User: The target is a YgjP-like metallopeptidase domain-containing protein from Methanosarcina acetivorans.

Target sequence: MAYVPANVPEYDYPRIIQPLFINFYHEKAEKVLKQRARKYLLYFDDKPSLIKIQTLKNKWGNCSKTNQLRFNWRVIMAKMSIIDYVVVHELCHTKYKDHSKAFWNEVQKILPDYEERKAWLRVHGDLLKI

Starting minibinder: MKPKLKLTKEELDALLEEYEKKGPRAVAMLFIYVMQNSDWDSAGEVIIPSQKRFLKKLKEKAQ

A model of the two together, with the target as the first chain:
């Protein structure tokens, strides 16, 4: 069980407590994002070679040329419909490496309302931080 | 195995009000307990606004 030490001066609590919260978010992101990815993989023939949760600068997710998926742990701070959008977005990159019409057609087949989810992230994404 | 908690925002706010009287260590331990034992699928739906407020208050006191 994680502890907050009793002897830490109050002015130093942000340095102690914030990493503890981030660690929980990262652990939750690890479990949830991988579970959601496995769920949506039912729509795809090829499996990614790796699914990793990590810190990403200025991105919610990434798909490498060798189909390694990476997700920003901060996505866990959004509701599930947004999490699913990020997951589906990166999975569709296993089929299409660009943002062509074909790519968005694949996203739409799985999430018919993807434009609403994408717009939410554009407007509110800066709030997904601690 | 512990039972999973289903907290509403209102229930969390009530607990935070009680624990804030005990000091910031108690509040931090409450958040840790809630995150370990809660049944929501993402942290952002119920607890993130309260955690951000708590950390903001702590950071203001640390300055």
């Amino acid at each position: 069980m994680a502890y907050v030490p009793a002897n830490v001066p109050e002015y130093d609590y942000p340095r102690i407590i914030q990493p503890l919260f981030i660690n929980f978010y990262h652990e939750k992101a690890e479990k949830v994002l991988k579970q959601r990815a496995r769920k949506y993989l039912l729509y795809f023939d090829d499996k990614p070679s790796l699914i990793k949760i990590q810190t990403l600068k200025n991105k919610w997710g990434n798909c490498s040329k060798t189909n390694q998926l990476r997700f920003n742990w901060r996505v866990i701070m959004a509701k599930m419909s947004i999490i699913d959008y990020v997951v589906v977005h990166e999975l569709c990159h296993t089929k299409y490496k660009d943002h062509s019409k074909a790519f968005w057609n694949e996203v739409q087949k799985i999430l018919p309302d993807y434009e609403e989810r994408k717009a939410w992230l554009r407007v509110h994404g800066d709030l997904l931080k601690i | 195995m512990k039972p999973k908690l289903k907290l509403t925002k209102e229930e969390l706010d009530a607990l935070l009000e009680e624990y804030e009287k005990k000091g910031p260590r108690a509040v931090a331990m409450l958040f840790i307990y809630v995150m370990q034992n809660s049944d929501w699928d993402s942290a952002g739906e119920v607890i993130i606004p309260s955690q951000k407020r708590f950390l903001k208050k702590l950071k203001e006191k640390a300055q």

All structures and effects on binding here come from computation, not measurement. What does p.Ile32Thr/p.Glu45Val do to the binder?

Reply: The pair is predicted to impair binding severely. In the parent, Ile32 on helix 2 rests against target Phe24, while Glu45 on helix 3 only grazes target Lys79. The variant cannot be placed reliably on the target. A smaller, more polar threonine may cover Phe24 poorly, but the two mutations' effects cannot be separated.

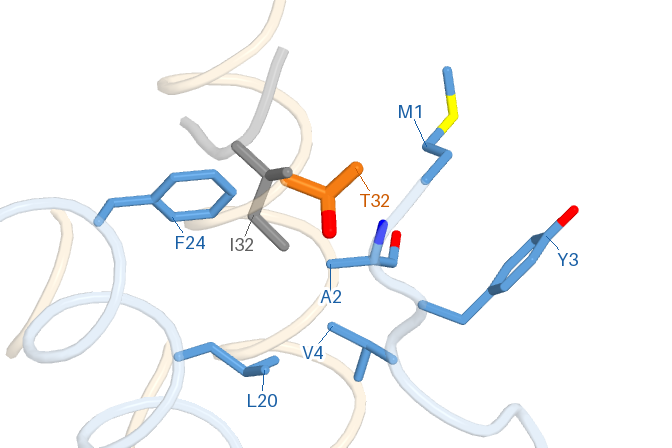
Mutation p.Ile32Thr overlaid on the parent's pose near target Tyr3, Leu20 and Phe24, with the old side chain gray, the new one orange and target residues blue. Dashes in these pictures mark polar contacts in a single prediction; the text counts only contacts that most of the models share.

User: What about p.Phe31Tyr, on helix 2?

Reply: It is expected to reduce affinity greatly. Binder Phe31 lies against target Phe21, and with tyrosine no dependable bound arrangement emerges. The only addition is a hydroxyl, which may crowd the site or become buried without a hydrogen-bond partner.

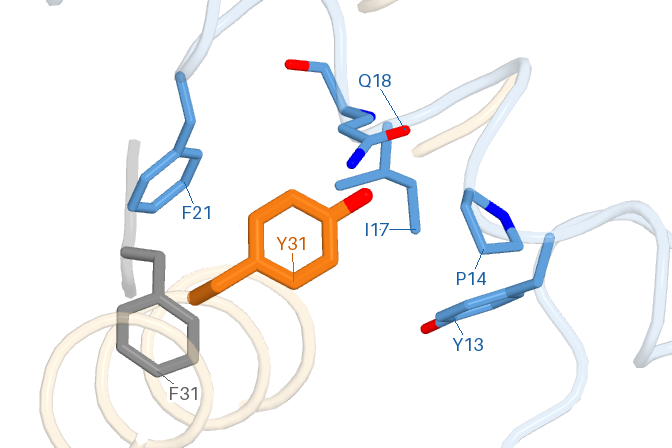
Mutation p.Phe31Tyr with target Ile17, Gln18 and Phe21.

User: And p.Met29Asn, on the same helix?

Reply: This is predicted to improve binding greatly, and the variant becomes the parent. Methionine simply touches target Val4. Asparagine keeps that contact, reaches target Tyr3 and hydrogen-bonds to the Val4 backbone. Nearby, binder Arg25 gains a hydrogen bond to the backbone of target Pro5. A short amide probably suits the exposed peptide groups of the target's N-terminal loop better than a nonpolar chain does.

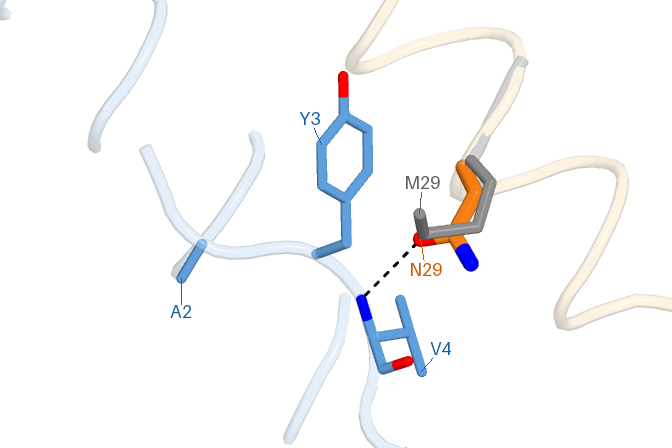
Mutation p.Met29Asn beside target Ala2, Tyr3 and Val4.

User: How does p.Phe31Leu fare?

Reply: Leucine is expected to reduce affinity sharply. It removes the ring that meets target Phe21, and the variant has no trustworthy placement. Taken with the tyrosine result, this suggests that the site needs phenylalanine's flat, wholly nonpolar ring, and that hydrophobicity alone is insufficient.

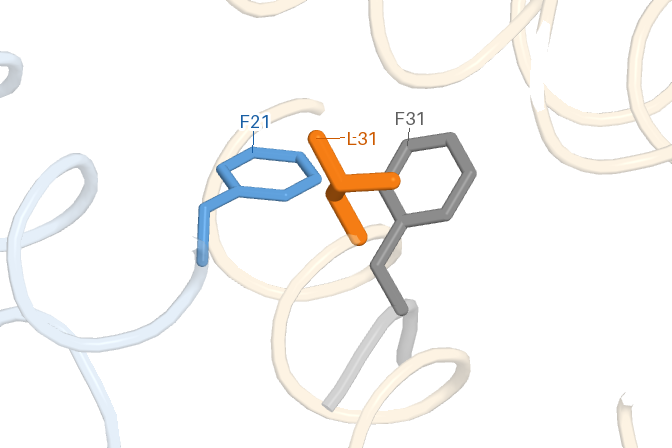
Mutation p.Phe31Leu next to target Phe21.

User: What happens with p.Asn29Asp?

Reply: It is predicted to impair binding badly. Aspartate still hydrogen-bonds to the backbone of target Val4, but loses asparagine's packing against target Tyr3 and Val4. Binder Ile32 also loses contact with target Phe21. Since the two side chains are similar in shape, the likely cost is drawing a charged group out of water.

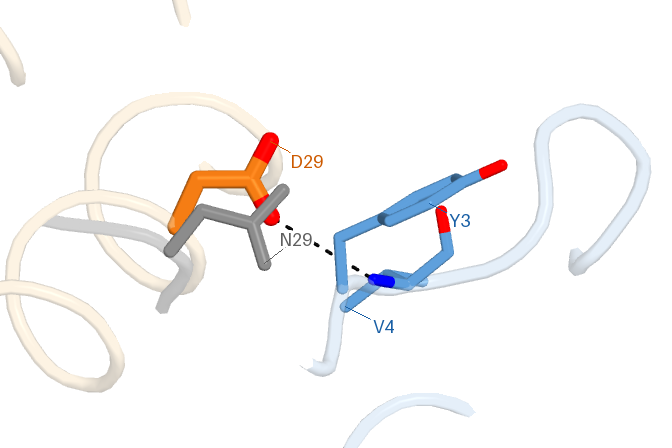
Mutation p.Asn29Asp with target Tyr3 and Val4.

User: What does p.Ile48Val do on helix 3?

Reply: Valine is expected to enhance affinity, so it is carried forward. Both side chains nestle against target Tyr25 and Met77, and the contacts do not explain the gain. Being one carbon smaller, valine may fit this nonpolar patch with less strain.

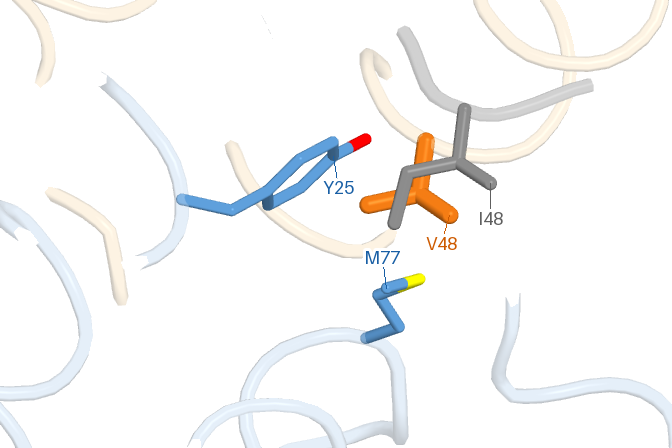
Mutation p.Ile48Val beside target Tyr25 and Met77.

User: How about p.Ala28Arg/p.Gln51Asn?

Reply: Together they are predicted to impair binding severely. Binder Ala28, on helix 2, sits against target Ile17, while binder Gln51, on helix 3, touches target Phe21 and Tyr25 and hydrogen-bonds to the latter. How the variant would dock is unclear. Arginine may be too bulky and charged for alanine's niche, and asparagine may be too short to reach Tyr25. Either or both could be responsible.

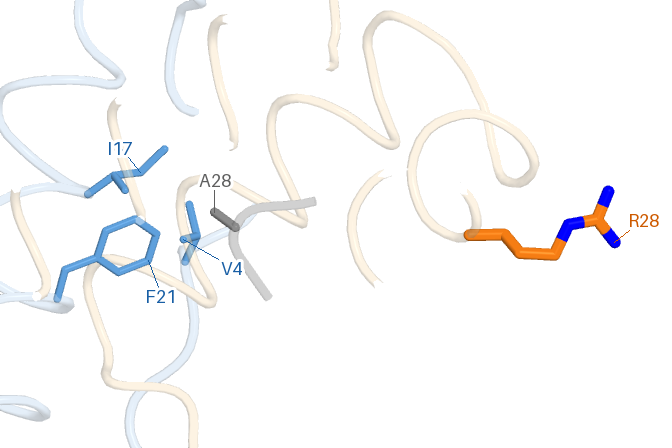
Mutation p.Ala28Arg overlaid on the parent's pose, with target Val4, Ile17 and Phe21.

User: What is the effect of p.Tyr33His?

Reply: Predicted affinity is essentially unchanged, and the parent stays. Binder Tyr33, on helix 2, only brushes target Tyr3, and histidine makes similarly faint contact with target Met1 and Tyr3. Binder Lys52 picks up target Lys129 without evident benefit. Position 33 seems too peripheral for this exchange of rings to matter.

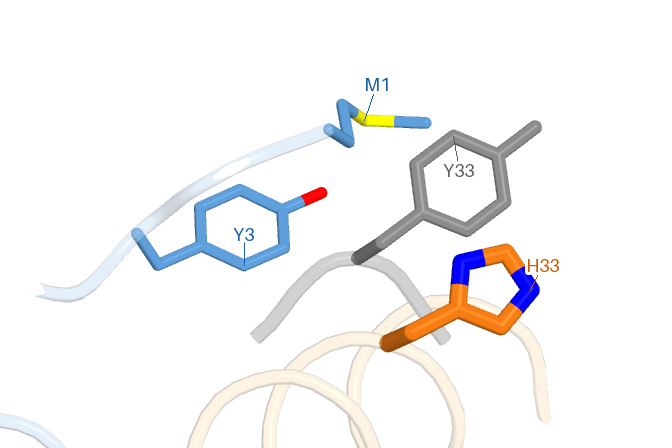
Mutation p.Tyr33His near target Met1 and Tyr3.

User: And p.Gln36Lys, further along helix 2?

Reply: It is expected to leave affinity about the same, so it is not kept. Glutamine leans on target Met1, whereas lysine gives that up and just skims target Lys28. The new positive charge finds no acidic partner, and the lost contact appears to be worth little.

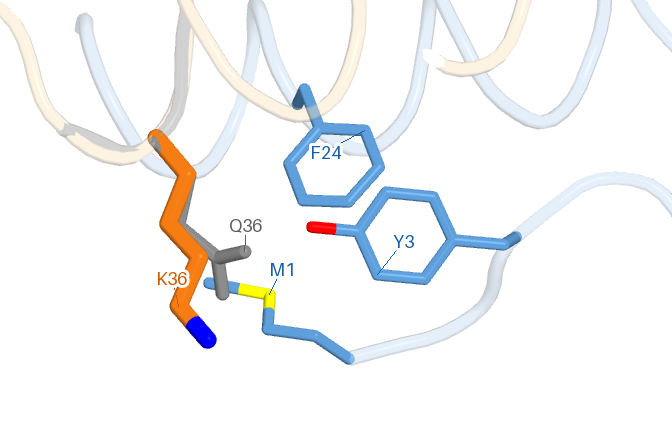
Mutation p.Gln36Lys with target Met1, Tyr3 and Phe24.

User: What about the combination p.Gln36Lys/p.Pro49Lys?

Reply: This variant is predicted to improve binding, and both mutations enter the parent. In place of glutamine's contact with target Met1, Lys36 now lies along target Tyr3 and Phe24 and forms a salt bridge with target Glu27. Binder Asn29 adds a hydrogen bond to the Tyr3 backbone, and binder Trp40 reaches target Met80.

Neither proline nor lysine at binder position 49 makes lasting contact with the target. Proline lacks the backbone NH that helices use for hydrogen bonding, so replacing it may steady helix 3 and help the interface settle. Because p.Gln36Lys alone is neutral, p.Pro49Lys appears to matter, though whether it would suffice alone is unknown.

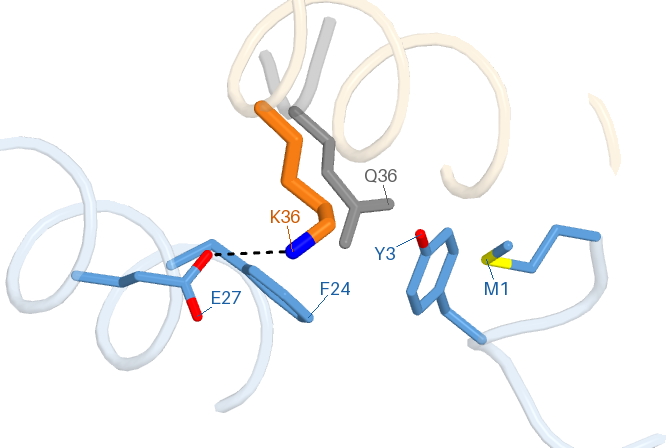
Mutation p.Gln36Lys with target Met1, Tyr3, Phe24 and Glu27.

User: How does p.Asn29Asp behave in this parent?

Reply: Again it is expected to reduce affinity greatly. Binder Asn29 now touches target Ala2, Tyr3 and Val4, hydrogen-bonding to the backbone of the last two, while the aspartate variant yields no convincing complex. An amide can both donate and accept hydrogen bonds, but a carboxylate only accepts, which probably adds to the cost of its charge.

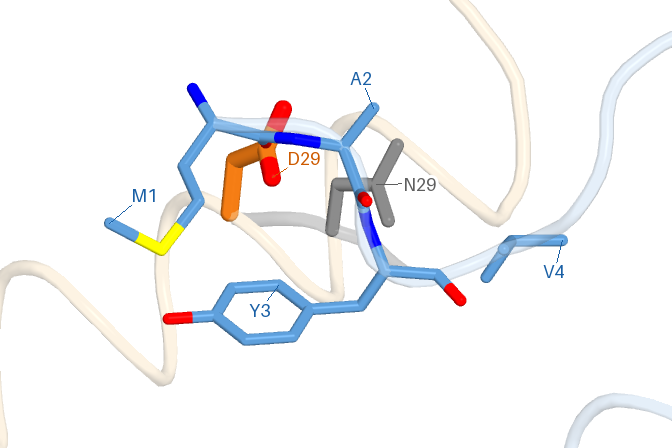
Mutation p.Asn29Asp overlaid on the parent's pose, beside target Met1 through Val4.

User: What does p.Trp40Asp do?

Reply: The mutation is predicted to impair binding. From helix 3, binder Trp40 spans target Tyr25, Lys28, Val32, Ile76 and Met80, and hydrogen-bonds to the Ile76 backbone. Of these, aspartate retains only Val32. Binder Glu45 gains contacts with target Met77 and Trp120, but these apparently cannot replace a broad ring covering a largely nonpolar surface.

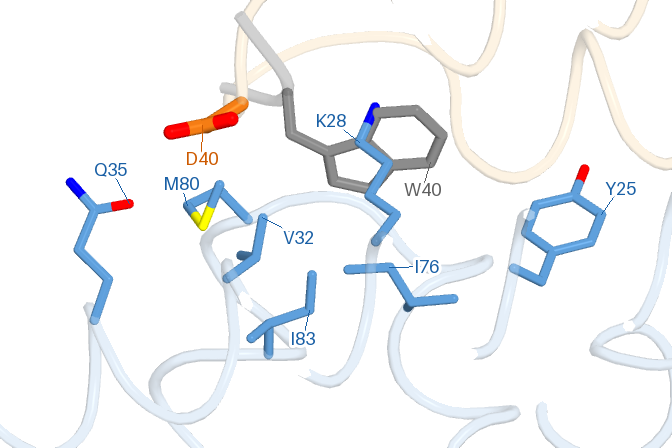
Mutation p.Trp40Asp among target Tyr25, Lys28, Val32, Ile76 and Met80.

User: And p.Leu55Glu, also on helix 3?

Reply: Glutamate here is expected to reduce affinity drastically. Binder Leu55 fits against target Gln18, Phe21 and Ile130, whereas the variant's position on the target is uncertain. A carboxylate would probably shed water in this mostly hydrophobic spot without finding a compensating charge.

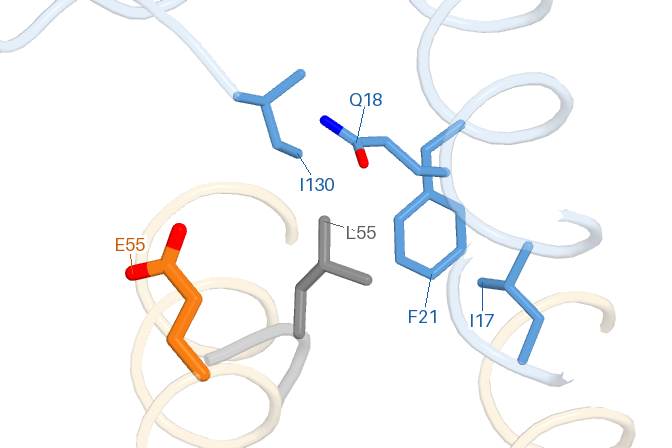
Mutation p.Leu55Glu overlaid on the parent's pose, with target Gln18, Phe21 and Ile130.

User: How does p.Lys36His/p.Lys52Tyr compare with the parent?

Reply: The two together are predicted to impair binding. His36 touches target Met1 and Phe24, but lacks lysine's contact with target Tyr3 and its salt bridge to target Glu27. On helix 3, Tyr52 rests on target Ile130, replacing lysine's hydrogen bond to the backbone of target Leu127. Each trades a polar link for packing, which may explain the loss, though neither can be singled out.

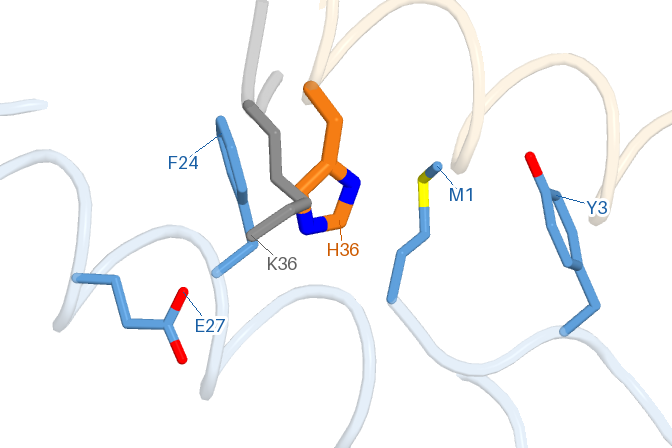
Mutation p.Lys36His near target Met1, Tyr3, Phe24 and Glu27.

User: What about p.Met35Trp, on helix 2?

Reply: Tryptophan is expected to reduce affinity. It keeps methionine's contacts with target Phe24 and Tyr25, along with the backbone hydrogen bond to target Lys28, and even adds target Phe21. However, binder Arg25 loses its hydrogen bond to target Pro5, and binder Asn29 stops packing against target Tyr3. The rigid, bulky ring may shift the helix enough to loosen its hold on that loop.

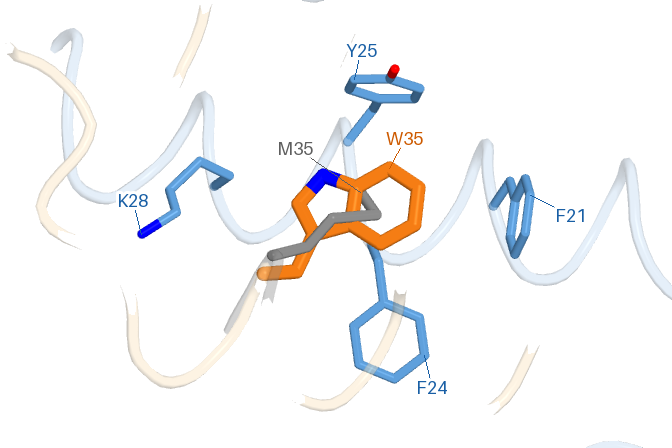
Mutation p.Met35Trp with target Phe21, Phe24, Tyr25 and Lys28.

User: What happens with p.Gln51Leu?

Reply: It is predicted to impair binding greatly. Binder Gln51 contacts target Phe21, Tyr25 and Ile130, with a hydrogen bond to Tyr25. Leucine cannot form that bond and touches only target Ile17 and Phe21, while binder Arg25 and Asn29 lose some contacts with the target's N-terminal loop. The glutamine amide probably helps hold the binder in register.

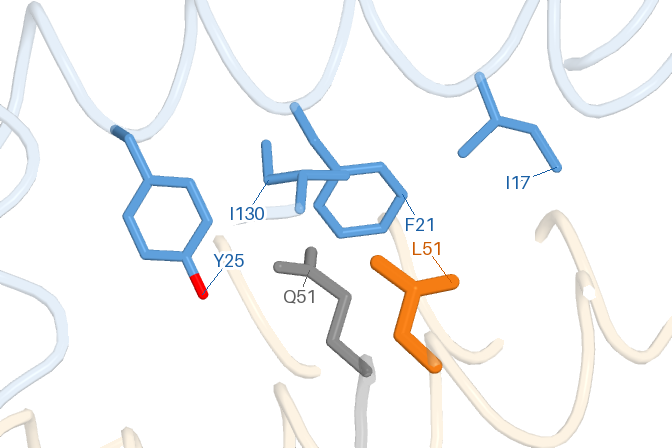
Mutation p.Gln51Leu among target Ile17, Phe21, Tyr25 and Ile130.

User: Which design comes out best overall?

Reply: It is the current parent, p.Met29Asn/p.Gln36Lys/p.Ile48Val/p.Pro49Lys, whose mutations together are expected to enhance affinity greatly over the start.

Final sequence: MKPKLKLTKEELDALLEEYEKKGPRAVANLFIYVMKNSDWDSAGEVIVKSQKRFLKKLKEKAQ

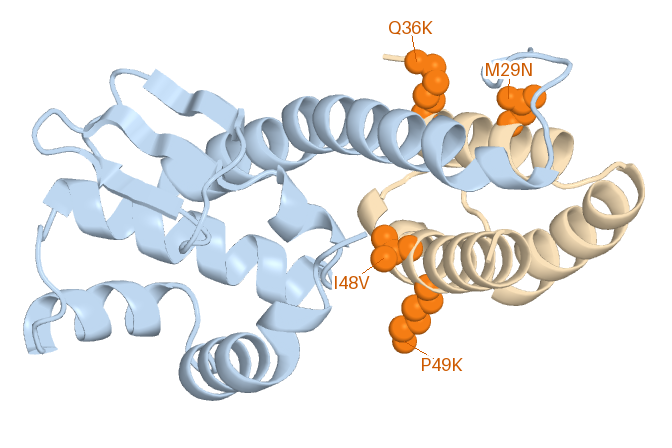
The whole final complex, with the target pale blue, the binder pale orange and the side chains that differ from the start as orange spheres.

User: What does this target want from a binder?

Reply: The predictions favor closely fitted nonpolar side chains around target Phe21, Phe24 and Tyr25. On the binder, that means phenylalanine at 31, flexible methionine at 35, a broad tryptophan at 40, compact valine at 48 and leucine at 55. Binder Ala28 and Ile32 belong to the same surface, though the evidence for them comes from paired mutations.

They also favor neutral amides as polar anchors: binder Asn29 for the backbone of the target's N-terminal loop, supported by binder Arg25, and binder Gln51 for target Tyr25. Less certainly, they support binder lysines at 36 and 52, reaching target Glu27 and the Leu127 backbone, and replacing the binder's proline at 49.

They disfavor acidic residues at binder positions 29, 40 and 55, tyrosine or leucine at 31, tryptophan's bulk at 35, and a nonpolar replacement for the amide at 51.